# Fitting a nanobody to an Inovirus Gp2 family protein

A charged aspartate sits on a helix among leucines and phenylalanines, offering hydrogen bonds in an otherwise oily patch. It belongs to our target, an Inovirus Gp2 family protein from Pseudoalteromonas, and the binder facing it is a 114-residue nanobody. All structures and effects here come from computational predictions of the interface, not from measurements.

Target sequence, possibly one domain of the protein: MPSQLVQKLKDKYGVEVHYQKLSEESYIALEIMNFPSGYYYDIIKATLKQLDVMLCKFSKVLVLRLDLRLEQYSKDNKVVSQFINSIQKKIKNTYGEFAYIWVREQNKADKQHYHIAYFFNGHKIIHPSKVISLIQAGWFKASAGGTLYVPEHCFYQLFINQPNFYDNFKEAVYRLSYLAKCYSKRRVSQSVKNYSSSRLEYNEGS

Starting nanobody: QVQLVESGGGLVQAEGSLRLSCLVSGDASYVGSMGWYRQAPGKQREFVARISFLLHKTYADSVRGRFTISKDNSKKTLYLQMGSLQPEDTAVYYCRLGGDIIYWGQGTQVTVSS

This is the structural model for those sequences.
């Protein structure tokens, strides 16, 4: 059964079902939010790729979902790019290789904001509280006083060898589908991207 | 808890074909990265092919186009279809599961005669 939060979100945003092949003979039904204005499939695809790469590397993956808020408007994404660059070494030194995706949103608000998802090695992170503090400090510095919002039920544990893995994976994908909505990703200019992600690739044999 | 058993090796003539199987046993759901490695006599074990949870397939350059990795979740089995085999493909082939925690099978011998 879905968690109480996921059911609340399904009541609010609805469900669109997508079948993802898992073998030559099996599928899972991935549920995403139903957006009347549509969604950016590239964001779903990038999210799933970075998650799949992390699951290739680690039997336990922690998904962490946060919001990055600004004090002032910016035409570009230099603040979030600077934040990512500055925090990446600190996170990697403590928690190892990780993946991320962020999206820029600004509908009718005066300022843009960012939704960000992290995918961490779940063997290194038992609970996200320490990494949240690190992210909060880094965002405050990079944004010159911006705030981190920690949503309700902000993390998901995707442990491959546990019987609830598929249920947790489906819940995480549903929650992450919020990042893909089109309505709030209005165009600032042709050169300003609505999202970016880590560029982890599947290991090549050499 | 997790056990990997390879089968399907043997002796085959050059340009021939073989299909390797790797049975995964255990109570935990098996997902994540599964793959094949091989080790020829006197050489280091080398990567052959990998398949991700979402079915992304990666191949070593030396086997691309000749080998196909796949899996069957209902049988908990990983496969390697090997075609256009050459004597250089002679090796012990190992099934591998996982990333940071690695499970290996015992290996199956593939010998390609000229």

Numbering runs sequentially along each chain, without an antibody scheme. The aspartate is the target's Asp52, and the nanobody meets it with CDR2, the second of its three binding loops. Each design makes substitutions in the nanobody and is compared with the best design so far.

## Asparagine in place of Val31

Val31, in CDR1, rests against the target's Ile160, Phe165 and Tyr166. Can a polar side chain do that job?

Result: The predicted effect is positive, and Asn31 is carried forward. It still lies against both aromatic rings and adds a hydrogen bond to the target's Tyr166. An amide may suit a spot that offers both ring surfaces and a polar partner.

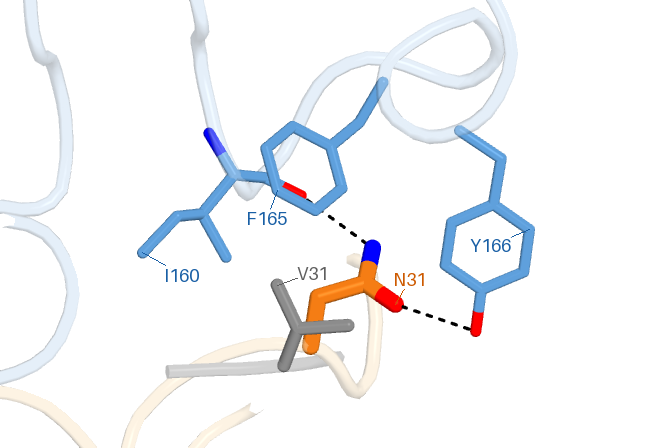
Asparagine (orange) in place of Val31 (gray), with the target's Ile160, Phe165 and Tyr166 (blue). Throughout, dashed lines are the polar contacts of just the one model drawn; the description keeps to bonds found in a majority of the models.

## Asparagine in place of Ser33, tyrosine in place of Arg96

Ser33 in CDR1 contacts the target's Cys56, while Arg96 in CDR3 grazes the target's Ser206. What do these two substitutions bring?

Result: The predicted effect is strongly negative. Asn33 gains a hydrogen bond to the Cys56 backbone, but Tyr96 finds no lasting partner, and the nanobody's Ser52 and Asp100 each lose a contact. Either substitution could be responsible.

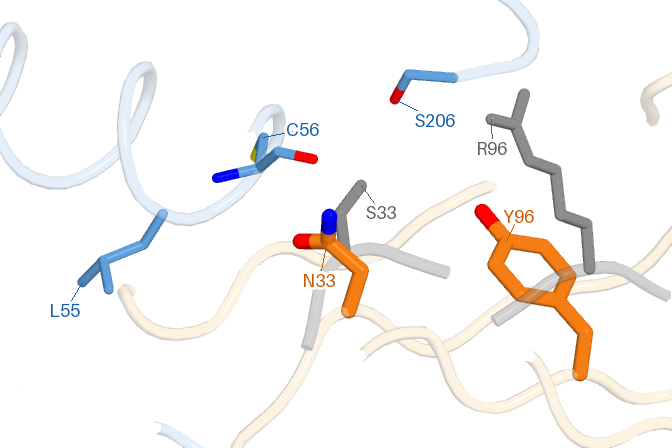
Asparagine at 33 and tyrosine at 96, with the target's Leu55, Cys56 and Ser206.

## Threonine in place of Leu54, tyrosine in place of Arg96

Leu54 in CDR2 nestles against the target's Gln20, Leu48, Asp52 and Phe169, and its backbone hydrogen-bonds to Gln20 and Asp52. Arg96 only brushes the target's Ser206. How does this pairing fare?

Result: The prediction is strongly negative, and the nanobody cannot be placed with confidence. Threonine may be too short and polar for leucine's niche, though Tyr96 could also be the cause.

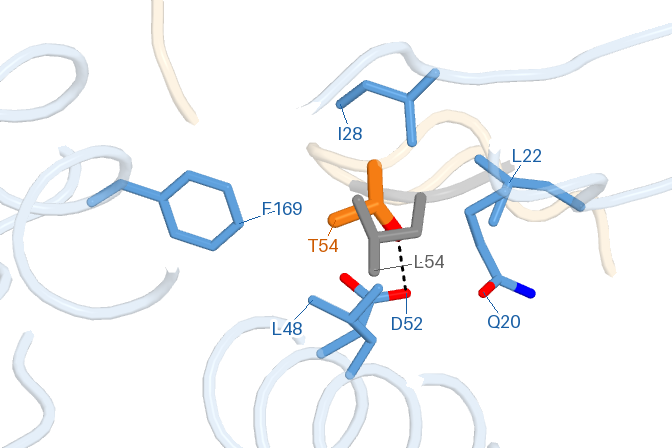
Threonine at 54, with the target's Gln20, Leu48, Asp52 and Phe169.

## Phenylalanine in place of His56, valine in place of Thr58

In CDR2, His56 leans on the target's Tyr202, and Thr58 skims Tyr202 and Asn203. What if both become hydrophobic?

Result: The pair has a negative predicted effect. The nanobody shifts, Phe56 moves to the target's Gln20, Leu22, Lys49 and Asp52, and Val58 makes no stable contact. CDR1 loses contacts in the move, which may outweigh the gains.

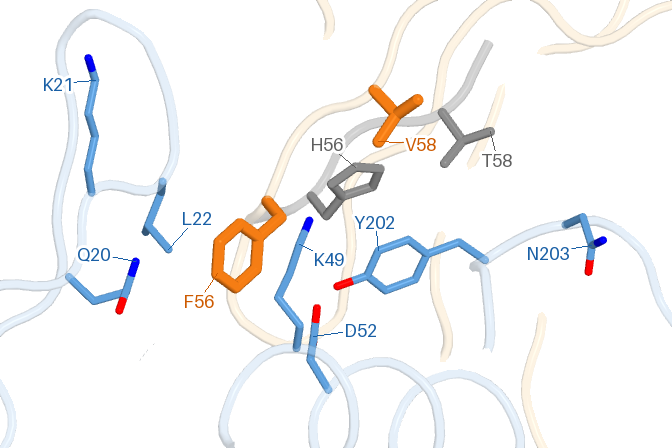
Phenylalanine at 56 and valine at 58, with the target's Gln20, Leu22, Lys49, Asp52 and Tyr202.

## Asparagine in place of Ser29

Ser29 in CDR1 sits against the target's loop residues Ile160 and Asn161. What does a longer polar side chain do here?

Result: The effect is predicted to be negative. Asn29 makes only glancing contact with the target from Ile160 to Pro163, suggesting that it sits less snugly than serine.

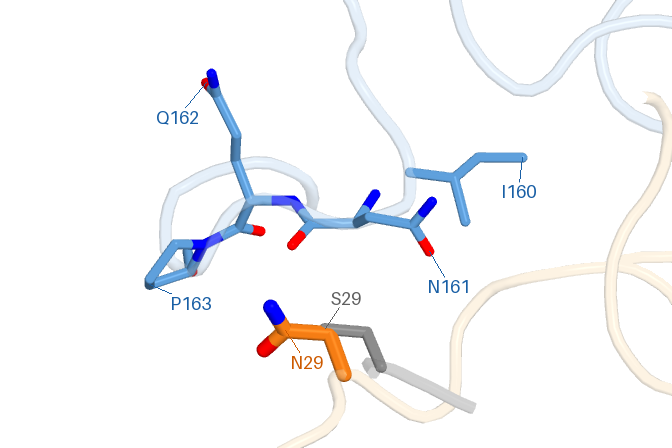
Asparagine at 29, with the target's Ile160, Asn161, Gln162 and Pro163.

## Threonine in place of Ser29

Threonine keeps serine's hydroxyl and adds a methyl group. How does that sit beside the target's Ile160 and Asn161?

Result: The predicted effect is neutral, so serine stays. Thr29 touches both residues only lightly, yet a compact hydroxyl side chain seems acceptable.

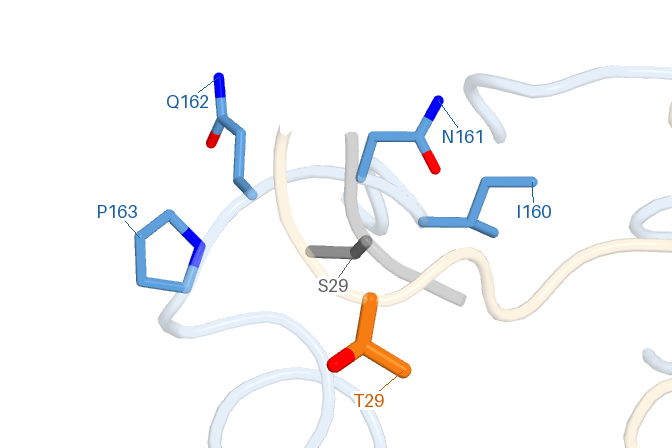
Threonine at 29, with the target's Ile160 and Asn161.

## Glycine in place of Leu55, leucine in place of Gly98

The nanobody's Leu55, in CDR2, lies along the target strand at Lys21, Leu22 and Ser23. Gly98 in CDR3 has no consistent contact. What happens when one loop gives up a leucine and the other gains one?

Result: The prediction is positive, and both substitutions join Asn31 in the best design so far. Gly55 keeps only faint contact with the strand. Leu98 settles against the target's Cys56, Phe58 and Ser59, and the nanobody's Gly99 gains a backbone hydrogen bond to Ser59. Covering this largely hydrophobic patch probably helps, though the design cannot separate the two changes.

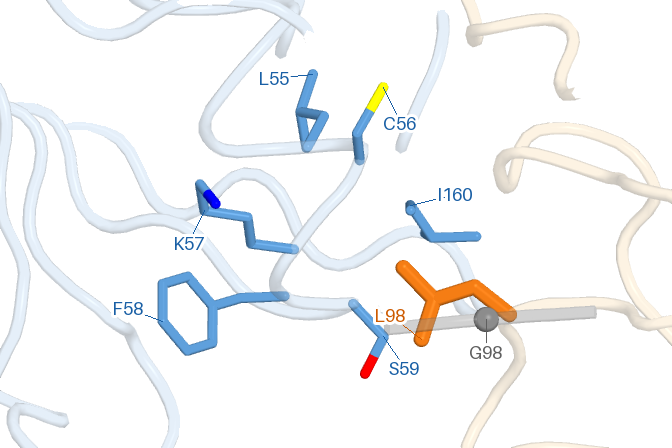
Leucine at 98, with the target's Cys56, Phe58 and Ser59.

## Valine in place of Ala28, proline in place of Ser33

Ala28 has no regular partner, and Ser33 touches the target's Cys56. How does CDR1 respond to a branched side chain and a rigid ring?

Result: Little changes in the prediction, and neither is kept. Val28 just reaches the target's Asn161, while Pro33 preserves the Cys56 contact.

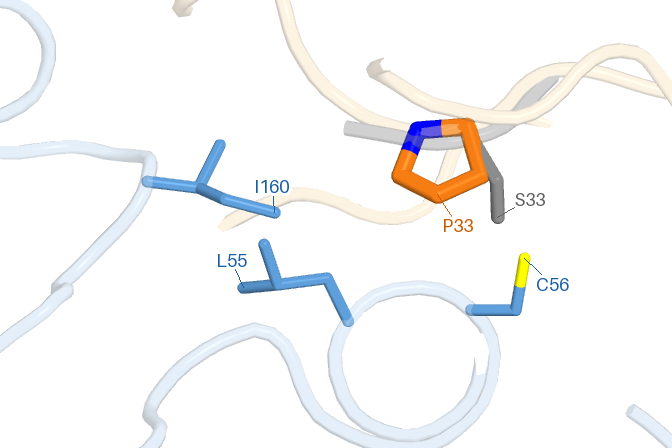
Proline at 33, with the target's Leu55, Cys56 and Ile160.

## Proline alone in place of Ser33

What does proline do by itself where serine meets the target's Cys56?

Result: Again the predicted effect is neutral, and serine remains. Pro33 holds the contact, although the nanobody's Ser29 loses its hold on the target's Ile160 and Asn161. The hydroxyl at 33 appears dispensable.

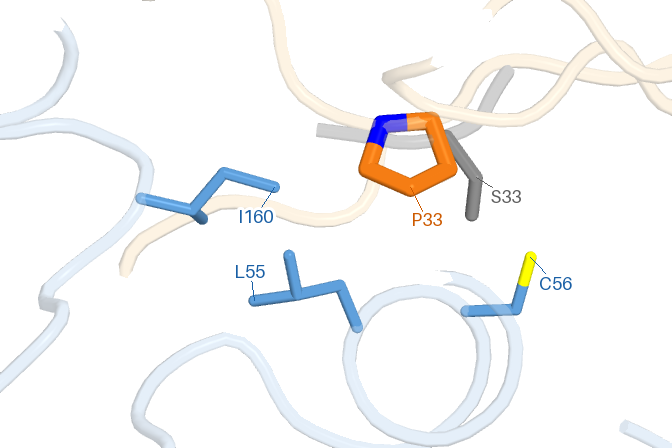
Proline at 33 on its own, with the target's Leu55, Cys56 and Ile160.

## Asparagine in place of Ser29, revisited

In the best design so far, Ser29 hydrogen-bonds to the backbone of the target's Ile160 and touches Asn161. How does asparagine fare in this setting?

Result: The predicted effect is negative here too. Asn29 rests on the target's Gln162 and Pro163 and gives up the hydrogen bond, perhaps because it is too long to take serine's position.

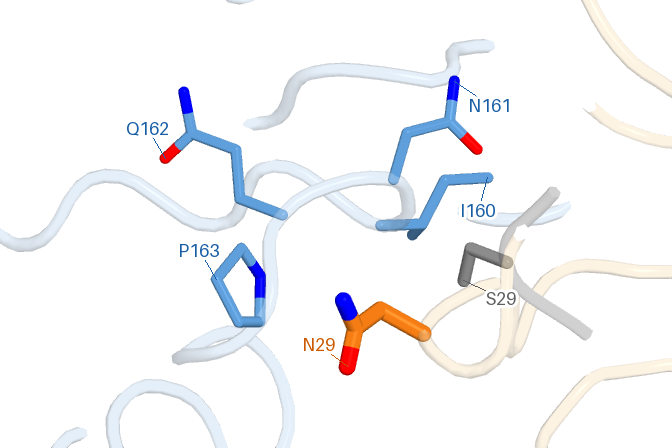
Asparagine at 29, with the target loop from Ile160 to Pro163.

## Leucine in place of Ser52, phenylalanine in place of Tyr59

In CDR2, Ser52 hydrogen-bonds to the target's Asp52, while Tyr59 has no steady partner. Can the loop do without both hydroxyls?

Result: The predicted effect is sharply negative, with no reliable binding position. Leucine cannot replace that hydrogen bond and may crowd the charged aspartate, but Phe59 could also contribute.

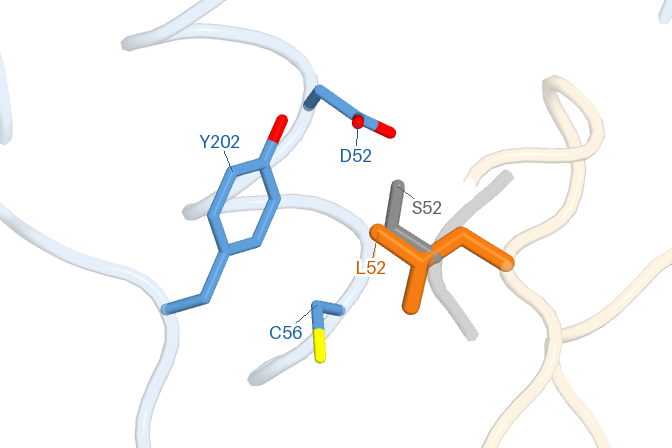
Leucine at 52, with the target's Asp52, Cys56 and Tyr202.

## Alanine in place of Gly32

Gly32 in CDR1 grazes the target's Ile160. What difference does one methyl group make?

Result: A negative effect is predicted. Ala32 adds only a light touch on the target's Asn161, and the nanobody's Ser29 loses its contacts as Ala28 gains others. The loop may need glycine's flexibility or small size.

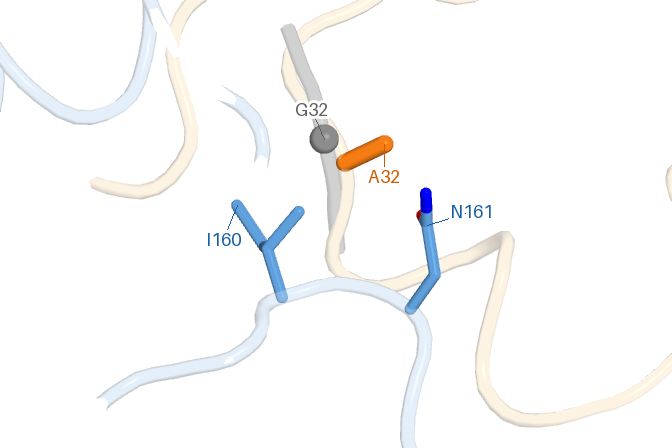
Alanine at 32, with the target's Ile160 and Asn161.

## Alanine in place of Gly99

Gly99 in CDR3 hydrogen-bonds through its backbone to the target's Ser59. How does this glycine respond to the same change?

Result: The predicted effect is negligible, and glycine stays. Ala99 keeps the bond, presumably because it uses no side chain atoms.

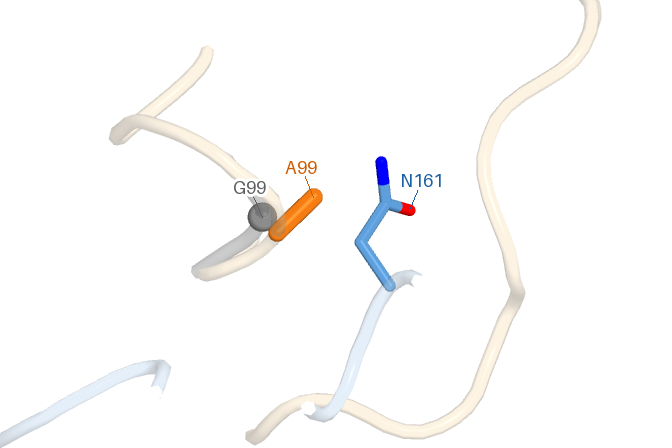
Alanine at 99, with the target's Asn161.

## Alanine in place of Leu98

Leu98 covers the target's Cys56, Phe58 and Ser59. Is a smaller hydrophobic side chain enough?

Result: This substitution has a strongly negative predicted effect. Ala98 loses steady contact, and the bond from the nanobody's Gly99 to the target's Ser59 disappears. Leucine's reach seems to anchor CDR3, which suggests it contributed to the earlier gain alongside Gly55.

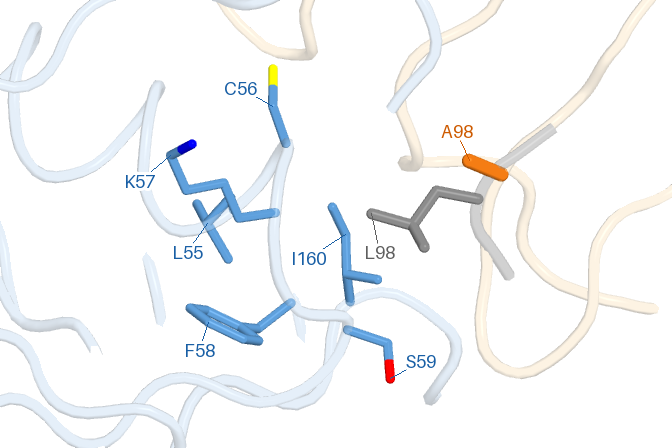
Alanine at 98, with the target's Cys56, Phe58 and Ser59.

## Glycine in place of Leu54, threonine in place of Asp100

Leu54 occupies the niche formed by the target's Gln20, Leu48, Asp52 and Phe169. Asp100 in CDR3 skims the target's Ser59 and Asn161. What follows when both change?

Result: The predicted effect is heavily negative. Gly54 keeps both backbone hydrogen bonds, and Thr100 adds a bond to Asn161, but the packing at 54 is gone. The emptied niche is the likelier cause, although it is not tested alone.

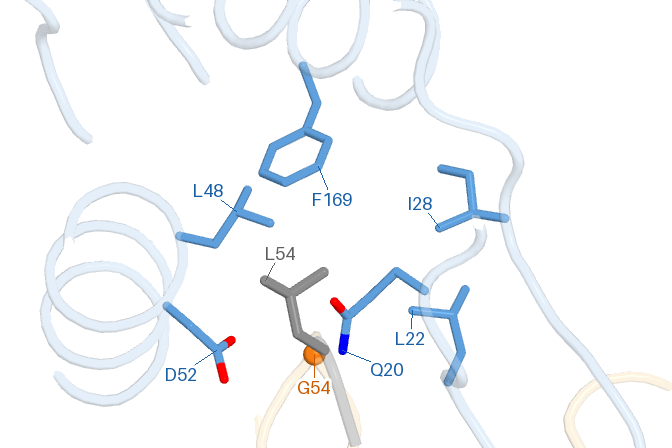
Glycine at 54, with the target's Gln20, Leu48, Asp52 and Phe169.

## Tyrosine in place of Leu54, isoleucine in place of Gly55

Leu54 sits in the same niche, and Gly55 brushes the target's Lys21 and Leu22. What does more bulk do?

Result: The prediction is strongly negative. Tyr54 keeps leucine's neighbors and reaches the target's Leu30, while Ile55 contacts Leu22, but the backbone bond to Gln20 is lost. Either larger residue may push the loop out of position.

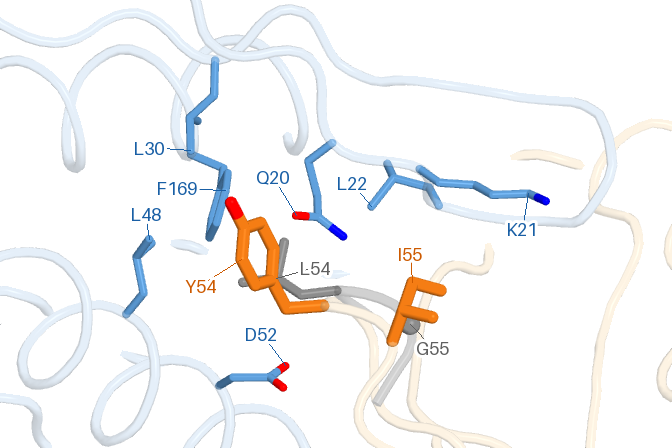
Tyrosine at 54 and isoleucine at 55, with the target's Gln20, Leu22, Leu30, Leu48, Asp52 and Phe169.

## Lysine in place of Arg96

Arg96 makes only marginal contact with the target's Ser206. Does it matter which residue carries the positive charge?

Result: The predicted effect is neutral, and arginine stays. Lys96 has no steady partner, so that contact probably adds little.

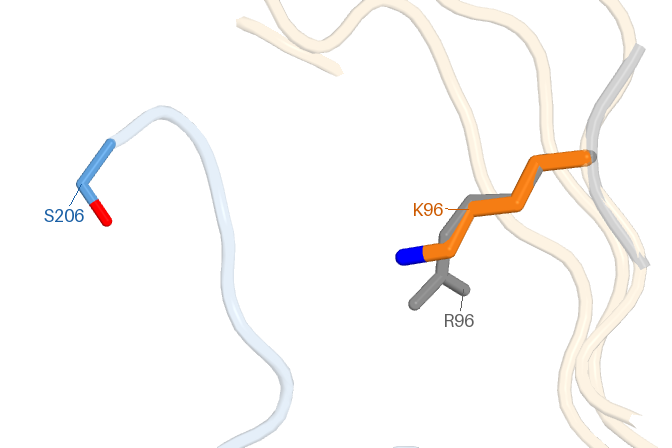
Lysine at 96, with the target's Ser206.

## What this target wants from a binder

The best design overall carries Asn31, Gly55 and Leu98. Its predicted effect relative to the start is strongly positive, and its interface is modelled with confidence.

Final nanobody: QVQLVESGGGLVQAEGSLRLSCLVSGDASYNGSMGWYRQAPGKQREFVARISFLGHKTYADSVRGRFTISKDNSKKTLYLQMGSLQPEDTAVYYCRLLGDIIYWGQGTQVTVSS

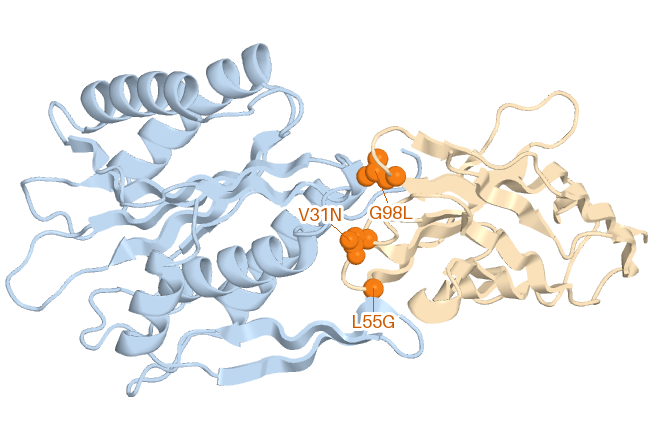
The final complex, with the target in pale blue, the nanobody in pale orange and the changed side chains as orange spheres.

The predictions favor a CDR2 that pairs hydrogen bonding with hydrophobic packing. Ser52 and the backbones of Phe53 and Leu54 bond to the target's Asp52. Phe53 covers the target's Leu22, Phe165 and Phe169, Leu54 meets Leu48 and Phe169, and His56 rests on Tyr202. In CDR3, they favor a leucine-sized hydrophobic side chain at 98, against the target's Cys56 and Phe58.

In CDR1, the models prefer serine or threonine at 29, glycine at 32 and asparagine at 31, which still touches the target's Phe165 although its Tyr166 bond is absent from the final model. Proline at 33, lysine at 96 and alanine at 99 are tolerated.

The predictions argue against asparagine at 29, alanine at 32 and shrinking Leu98. Replacing Ser52, Leu54 or His56, or putting tyrosine at 96, also looks risky, though each is seen only alongside another substitution.